# Exploring a minibinder's interface with a Serratia fonticola protein

The target is the DNA-directed RNA polymerase subunit alpha C-terminal domain-containing protein from Serratia fonticola.

Target sequence: MNIELNQEEATQIIELINQAWLDGFDNQELNSVFEKLKLALEQDSLKGDSLLVKIEHLGISTRTKNIFTSNGILTVGELINLGVIGALKLNNFGRGAQSEVTTALLKLGLTWPIRGGNNHG

Starting minibinder sequence: SLPMAALIISELKQIFATFYKLFYPGEEVDLNNFDELGEEFVKKYKKDDSPPAKTVKLIYKIVKRN

Computed backbone of the complex, before any changes:
Amino acid sequence: MNIELNQEEATQIIELINQAWLDGFDNQELNSVFEKLKLALEQDSLKGDSLLVKIEHLGISTRTKNIFTSNGILTVGELINLGVIGALKLNNFGRGAQSEVTTALLKLGLTWPIRGGNNHG
Amino acid sequence: SLPMAALIISELKQIFATFYKLFYPGEEVDLNNFDELGEEFVKKYKKDDSPPAKTVKLIYKIVKRN
């Protein structure tokens, strides 16, 4: 039986799996389901220019914006290329900021990948 | 909003089982009892905000609505 997921549900599952992996729960048996959800969200988000949105206009705290801009990260596309692991390496970037960014990207229909991109086009 | 992805119920139950067993190490997860496991988990871990607990509760809610 197929169960249809809306954008919010799919993004929440991806976010929670990612957070669990960062907390030390790396489970390879979920990779196939995770990639299926990730591709579905990516296909939906390609209908807009969300990747061109500037960090200064993203609905996140000024503190979090400053972390990114001081490190030369100025657009949503650059956030996607950085990935969650890349962001966690930045000084003063922690789980609170991670939650802010993940929520803001969700509002644009985007998932924040765990690892930064080798998918530069 | 409109549906954008579909998972087979077994895929959702796989996610459930993967995270559920973190709370009961060494125990087999019998998915034939999914409804009982989900109801008990939601009650016991209602205030647990860890990502594994949130995942188990979210998957149960999604499966239950169908």
């Amino acid at each position: 039986m197929n169960i249809e997921l809306n954008q919010e549900e799919a993004t929440q599952i991806i976010e929670l799996i990612n957070q669990a992996w960062l907390d030390g729960f790396d489970n390879q048996e979920l990779n196939s389901v995770f990639e299926k959800l990730k591709l579905a969200l990516e296909q939906d988000s390609l209908k807009g220019d969300s990747l061109l949105v500037k960090i200064e206009h993203l609905g996140i705290s000024t503190r979090t914006k400053n972390i990114f801009t001081s490190n030369g990260i100025l657009t949503v596309g650059e956030l996607i290329n950085l990935g969650v692991i890349g962001a966690l390496k930045l000084n003063n970037f922690g789980r609170g900021a991670q939650s802010e960014v993940t929520t803001a990207l969700l509002k644009l229909g985007l998932t924040w990948p765990i690892r930064g991109g080798n998918n530069h086009g | 909003s409109l549906p954008m992805a579909a998972l087979i119920i077994s895929e959702l139950k796989q996610i459930f089982a993967t995270f559920y067993k973190l709370f009961y190490p060494g125990e087999e997860v019998d998915l034939n009892n999914f409804d009982e496991l989900g109801e008990e988990f939601v009650k016991k871990y209602k205030k647990d905000d860890s990502p594994p607990a949130k995942t188990v509760k979210l998957i149960y809610k999604i499966v239950k609505r169908n």

All structures and binding effects described here are predicted by computation, and none has been measured.

## Helix 1 and the hydrophobic face

The first variant, I15→L + I62→N, is predicted to destabilize the complex severely relative to the starting design, our initial baseline. Binder I15 rests against target L30 and V33, while I62, on helix 3, meets target L5 and E9. Leucine branches differently and asparagine is polar, so either could disturb this packing. The variant cannot be placed reliably on the target, leaving the cause open.

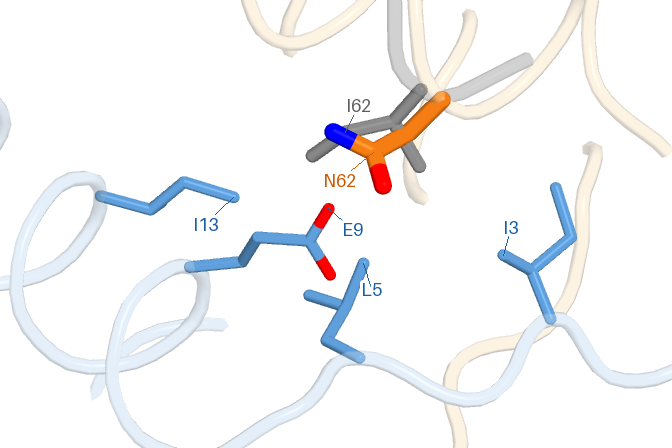
I62→N near target I3, L5, E9 and I13, with the old side chain gray, the new one orange and target residues blue. Only one of the repeated predictions is pictured each time, with dashes for its possible hydrogen bonds; the description keeps to bonds found in a majority of the models.

With L2→T + A5→V + L12→E, predicted affinity is far lower. In the baseline, binder L2 only grazes the target, A5 forms a backbone hydrogen bond with target L5, and L12 touches target I3. No dependable structure emerges for the variant. A charge at hydrophobic position 12 is a plausible problem, though the other edits may contribute.

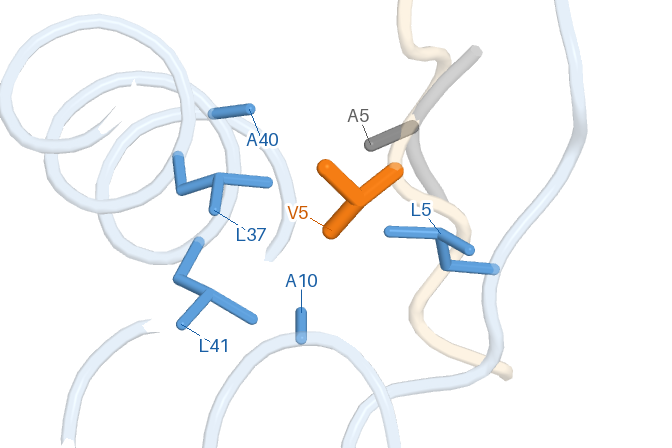
A5→V with target L5, A10, L37, A40 and L41.

L7→S + L12→I + L22→M lowers predicted affinity. Binder L7 lies among target L5, V33, K36 and L37 and shares a backbone hydrogen bond with target I3, whereas the small, polar serine holds no lasting contact. The new I12 touches target L5 instead of I3, and M22 stays against target F25. Losing the leucine at position 7 may matter most, but binder A5 also loses its backbone bond. The starting design remains the baseline.

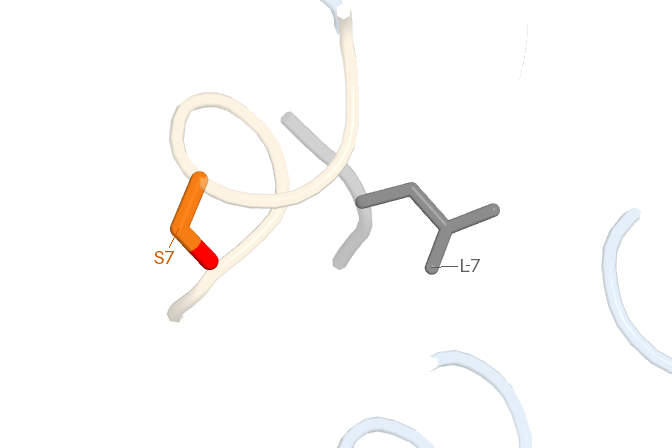
L7→S, with the old binder overlaid on the new pose and no target residue near enough to draw.

M4→I + E11→I + L22→A is predicted to stabilize the complex, and all three edits enter the baseline. Binder E11 had formed a salt bridge with target K36; isoleucine instead packs against K36 and L37. Lysine has a long hydrocarbon stem, so it can accept a nonpolar neighbor. The smaller A22 still reaches target F25, while I4 keeps only target D44 from methionine's broad set of partners.

The binder also shifts, giving up its backbone bonds to target I3 and L5. Binder I15 now reaches target I17 and L37, and Q14 meets target V33. Better packing along the helix may outweigh the lost bonds, although no single edit can take the credit.

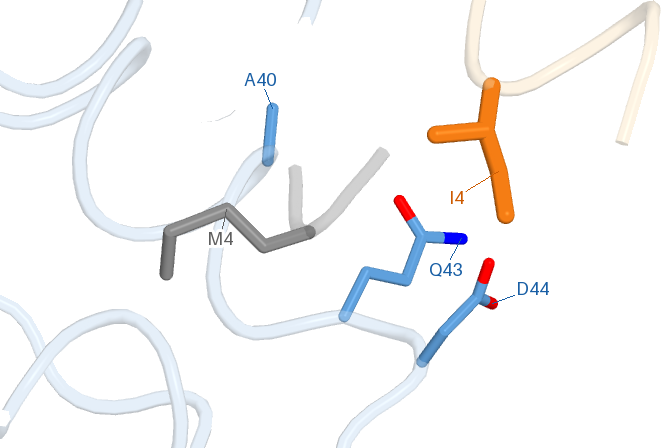
M4→I beside target A40, Q43 and D44, with the old binder overlaid on the new pose.

## Helix 3 and its neighbors on helix 1

Predicted affinity falls below this new baseline with L12→V + P51→N. Binder position 12 exchanges target L37 for L5 and I13, and binder I15 loses L37 as well. At position 51, proline's packing against target L16 gives way to a hydrogen bond with that residue's backbone, while target Q19 and A20 stay in contact. A polar group must shed water to make such a bond, so it may not repay the lost packing.

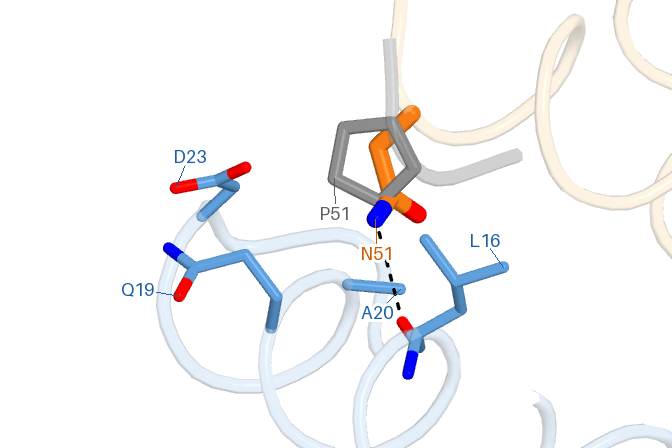
P51→N with target L16, Q19, A20 and D23.

The pair A22→Y + P51→W is predicted to destabilize the complex greatly. Binder A22 sits against target F25, and P51 against target L16, Q19 and A20. Both compact residues become large aromatics, which may not fit where the proteins approach closely. Crowding is only an inference, since the variant has no trustworthy bound arrangement.

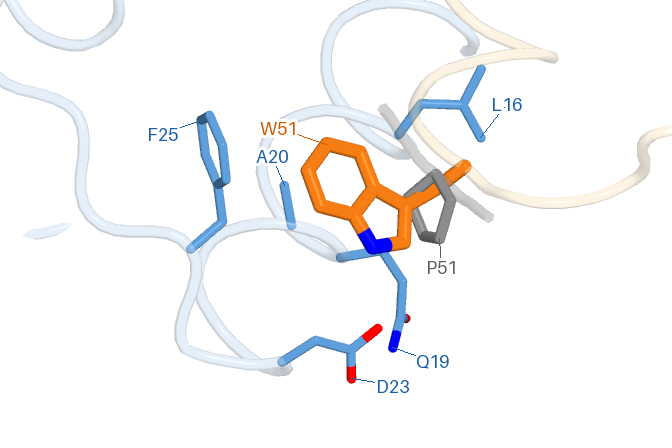
P51→W with target L16, Q19, A20, D23 and F25.

On its own, L58→Q gives lower predicted affinity. The binder's leucine lies against target Q12 and I13. Glutamine keeps the I13 contact and hydrogen bonds to Q12, while distant binder I4 loses target D44. This site seems to value a nonpolar cover for I13 above an added polar interaction.

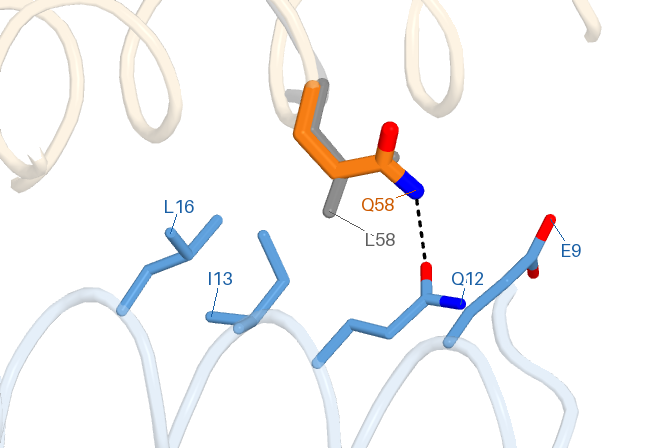
L58→Q among target E9, Q12, I13 and L16.

F19→W + R65→K is predicted to destabilize the complex. Binder F19 nestles among target I17, A20, F25 and L30. In the variant, both W19 and A22 lack contact with F25, although binder P52 picks it up. Binder R65 forms salt bridges with target E4 and E9 and also bonds to the E4 backbone; lysine retains only the E9 bridge. Arginine's broad, branched tip can span partners more readily than lysine's single amino group. Either edit could explain the decline.

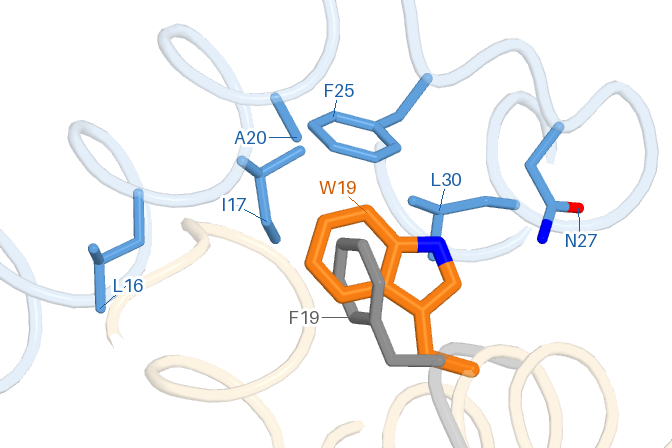
F19→W among target L16, I17, A20, F25, N27 and L30.

For I8→V + R65→H, predicted affinity is lower. Binder I8 only skims the target, and valine actually settles against target L5. Histidine, shorter than arginine and usually uncharged, keeps none of the interactions with target E4 and E9. That loss is the likelier explanation, though the edits are not separated.

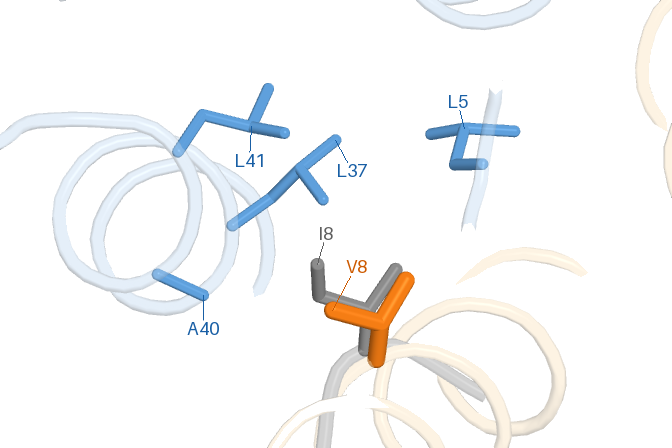
I8→V near target L5, L37, A40 and L41.

## Side chains facing the target's helices

The reversal I4→M leaves predicted affinity about the same, and the baseline keeps isoleucine. Binder I4 touches target D44, whereas methionine merely brushes target A40. The D44 contact therefore seems to be worth little here, which suggests that the earlier gain from M4→I + E11→I + L22→A owed more to its other edits.

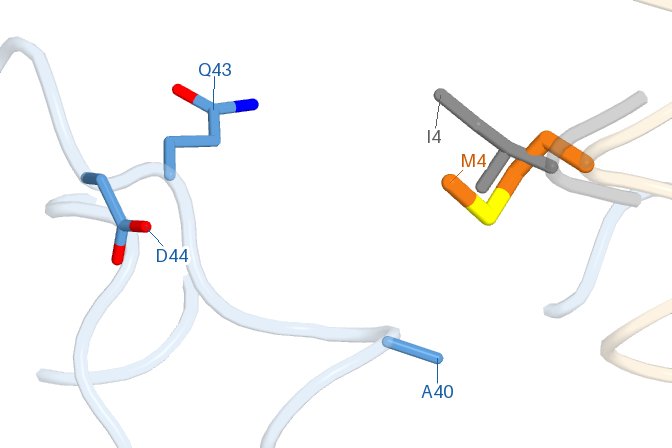
I4→M beside target A40, Q43 and D44.

I62→Y is predicted to destabilize the complex. Tyrosine preserves isoleucine's contacts with target L5, E9 and I13 and adds a hydrogen bond to target Q12, while binder L12 gains target L5. These contacts do not explain the result. The ring may fit awkwardly, and a longer list of partners need not mean a better interface.

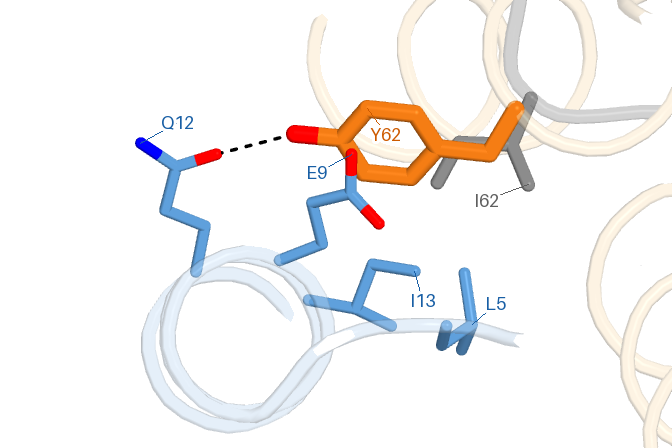
I62→Y with target L5, E9, Q12 and I13.

Combining A5→H + I15→F makes predicted affinity much lower. Binder A5 has no consistent partner in this baseline, but I15 is surrounded by target I17, L30, V33 and L37. Phenylalanine is also hydrophobic, yet its rigid ring may be too large for that space. Without a reliable model of the new complex, a role for histidine cannot be excluded.

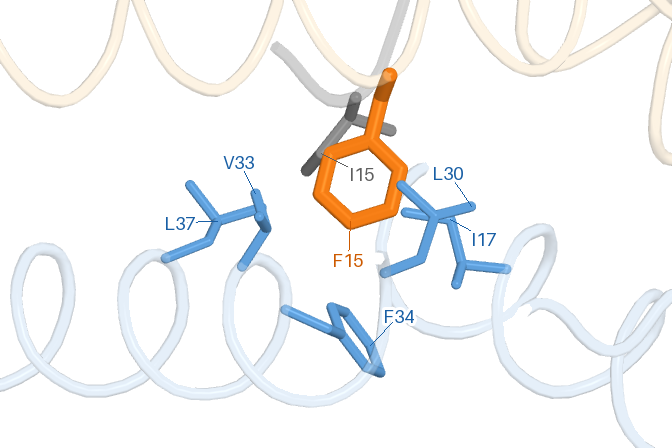
I15→F among target I17, L30, V33, F34 and L37.

With I11→L, predicted affinity is higher, and leucine joins the baseline. It keeps isoleucine's contacts with target K36 and L37 and extends to target V33. The two side chains contain the same atoms, but leucine branches farther from the backbone, which appears to suit this surface. Its greater preference for helices may help too. Because the edit comes alone, the gain can be assigned to it.

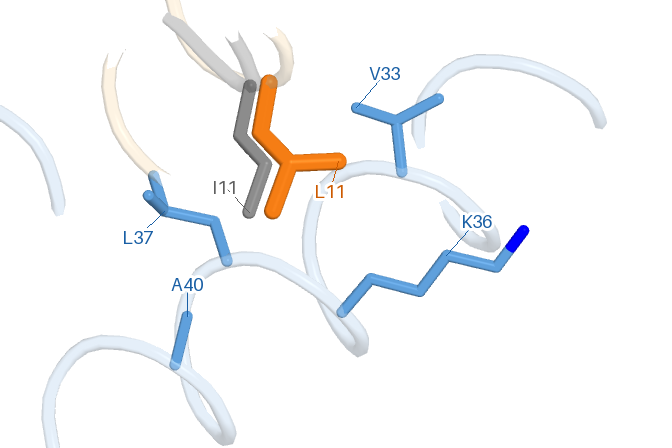
I11→L against target V33, K36, L37 and A40.

I4→M + T18→I is predicted to stabilize the complex, and both edits are carried forward. Binder position 4 touches target A40, Q43 and D44 before and after. At position 18, isoleucine keeps target F25 and L30 and adds E29, while binder I8 loses target A40. Replacing threonine's hydroxyl with hydrocarbon plausibly suits the oily F25 and L30 patch. The neutral result for I4→M alone points toward T18→I, although that comparison used an earlier baseline.

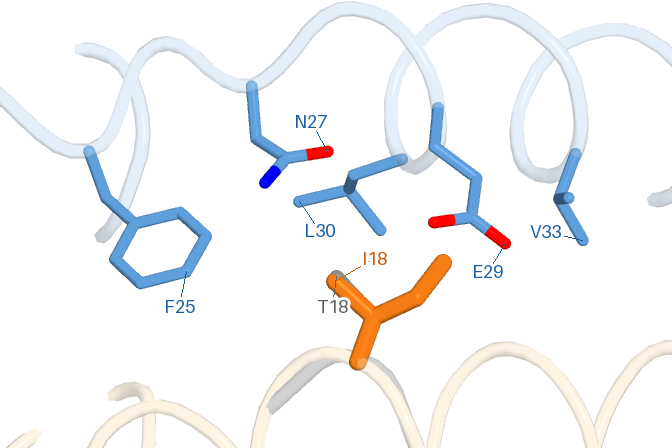
T18→I with target F25, N27, E29, L30 and V33.

## The binder's ends and the adjoining interface

N66→M makes no appreciable difference to predicted affinity and is not kept. The binder's terminal asparagine touches target I3 and hydrogen bonds to the backbone of target E4. Methionine simply leans on E4, and binder A5 and I8 lose target I3. These peripheral contacts may contribute little, or the new packing may offset their loss.

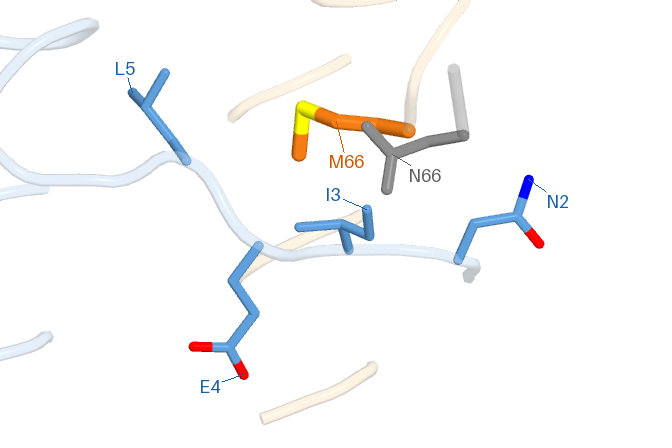
N66→M near target N2, I3, E4 and L5.

Predicted affinity drops sharply with S1→R + M4→K. Binder S1 lies at the fringe of target D44, and arginine finds no stable partner. Lysine at position 4 bonds to the backbones of target A40 and E42 and still touches A40, but gives up methionine's packing with Q43 and D44. Neither new charge forms a salt bridge despite the nearby acids. The cost of drawing lysine out of water may contribute, though the contacts hardly account for so large a drop.

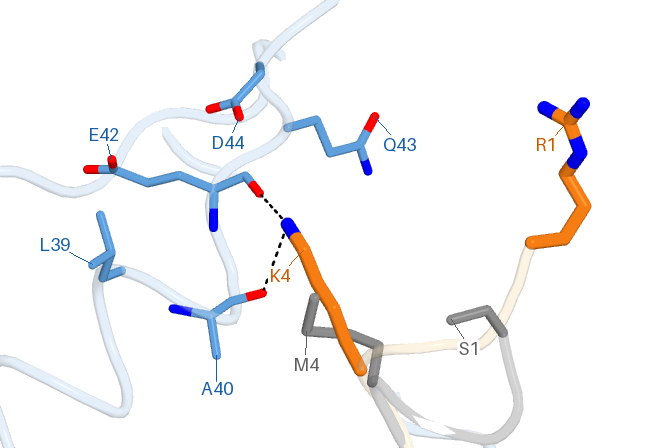
S1→R + M4→K with target L39, A40, E42, Q43 and D44.

The variant L7→D + A22→I + I62→M is predicted to destabilize the complex strongly. Binder L7 now only brushes target A40, and aspartate makes no persistent contact, though as a poor helix former it could unsettle helix 1. Binder I22 stays against target F25. Binder M62 keeps target E9 but loses L5 and I13, with binder I59 taking up the latter. A weakened helix and thinner hydrophobic packing are both possible causes.

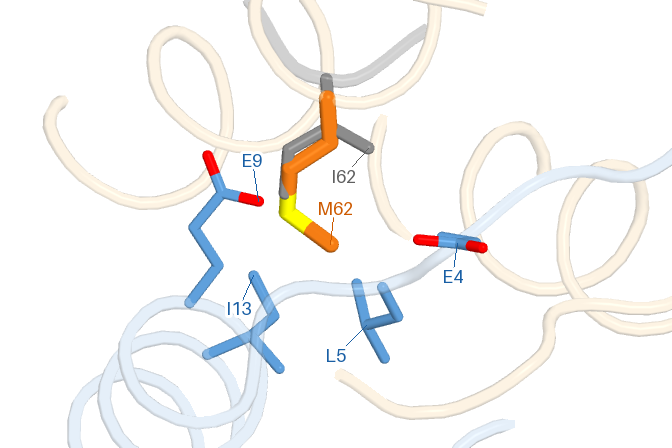
I62→M with target E4, L5, E9 and I13.

A5→T + F19→E + R65→K yields far lower predicted affinity. Binder position 5 loses target I3. Glutamate at position 19 retains only target L30 from the hydrophobic pocket that held phenylalanine, and neighboring binder I18 loses target F25. Lysine at position 65 again bridges to target E9 but not E4. A charge in the nonpolar pocket is probably especially costly, although all three edits remove contacts.

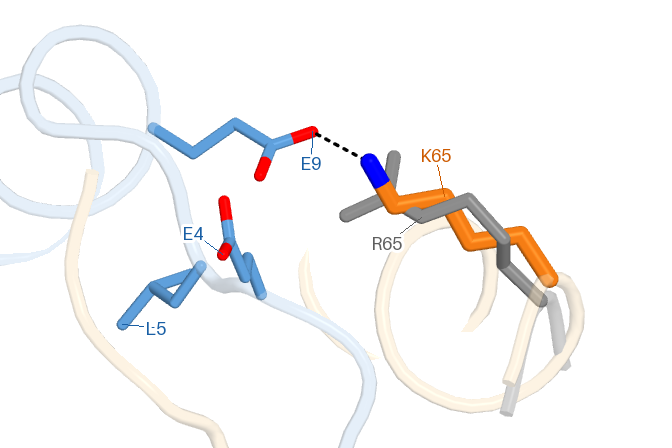
R65→K beside target E4, L5 and E9.

With A5→G, predicted affinity is essentially unchanged, so alanine stays. Binder A5 touches target I3, whereas glycine, which has no side chain, makes only glancing contact with target M1. Packing between this position and the target's N-terminal loop appears dispensable.

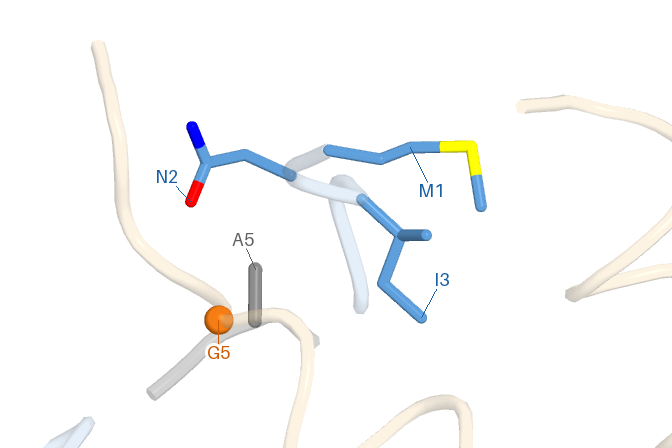
A5→G near target M1, N2 and I3.

## The interface as a whole

The best design is the baseline established by I4→M + T18→I. With methionine restored at position 4, it differs from the start by E11→L + T18→I + L22→A. Its predicted affinity is far higher than the starting design's, and its interface is modelled with confidence.

Final minibinder sequence: SLPMAALIISLLKQIFAIFYKAFYPGEEVDLNNFDELGEEFVKKYKKDDSPPAKTVKLIYKIVKRN

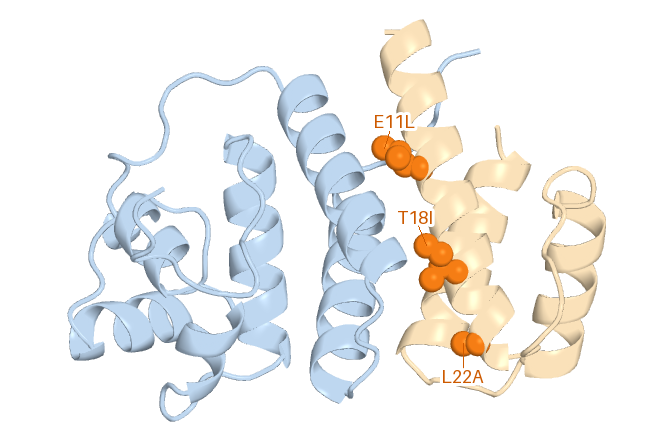
The whole final complex, with the target pale blue, the binder pale orange and side chains that differ from the start as orange spheres.

The predictions favor a continuous, well-fitted hydrophobic stripe on helix 1. Leucine at binder position 11 covers target V33, K36 and L37, with binder L12 also meeting L37. Isoleucine at 15 fits among target I17, L30, V33 and L37. Isoleucine at 18 and phenylalanine at 19 cover the region around target F25 and L30, and alanine suffices at 22.

On helix 3, they favor compact proline at 51 against target L16, Q19 and A20, with leucine at 58 and isoleucine at 62 around target I13. Arginine at 65 supplies the main charged interaction, linking target E4 and E9 as neither lysine nor histidine does. The ends allow some freedom: methionine or isoleucine at binder position 4, alanine or glycine at 5, and asparagine or methionine at 66.

Single edits argue against glutamine at binder position 58 and tyrosine at 62, despite their added hydrogen bonds. Combined edits argue, less decisively, against charges at 4, 7, 12 and 19 and against bulkier aromatic residues at 15, 19, 22 and 51. Across the middle of this interface, the predictions favor nonpolar side chains shaped to the space available.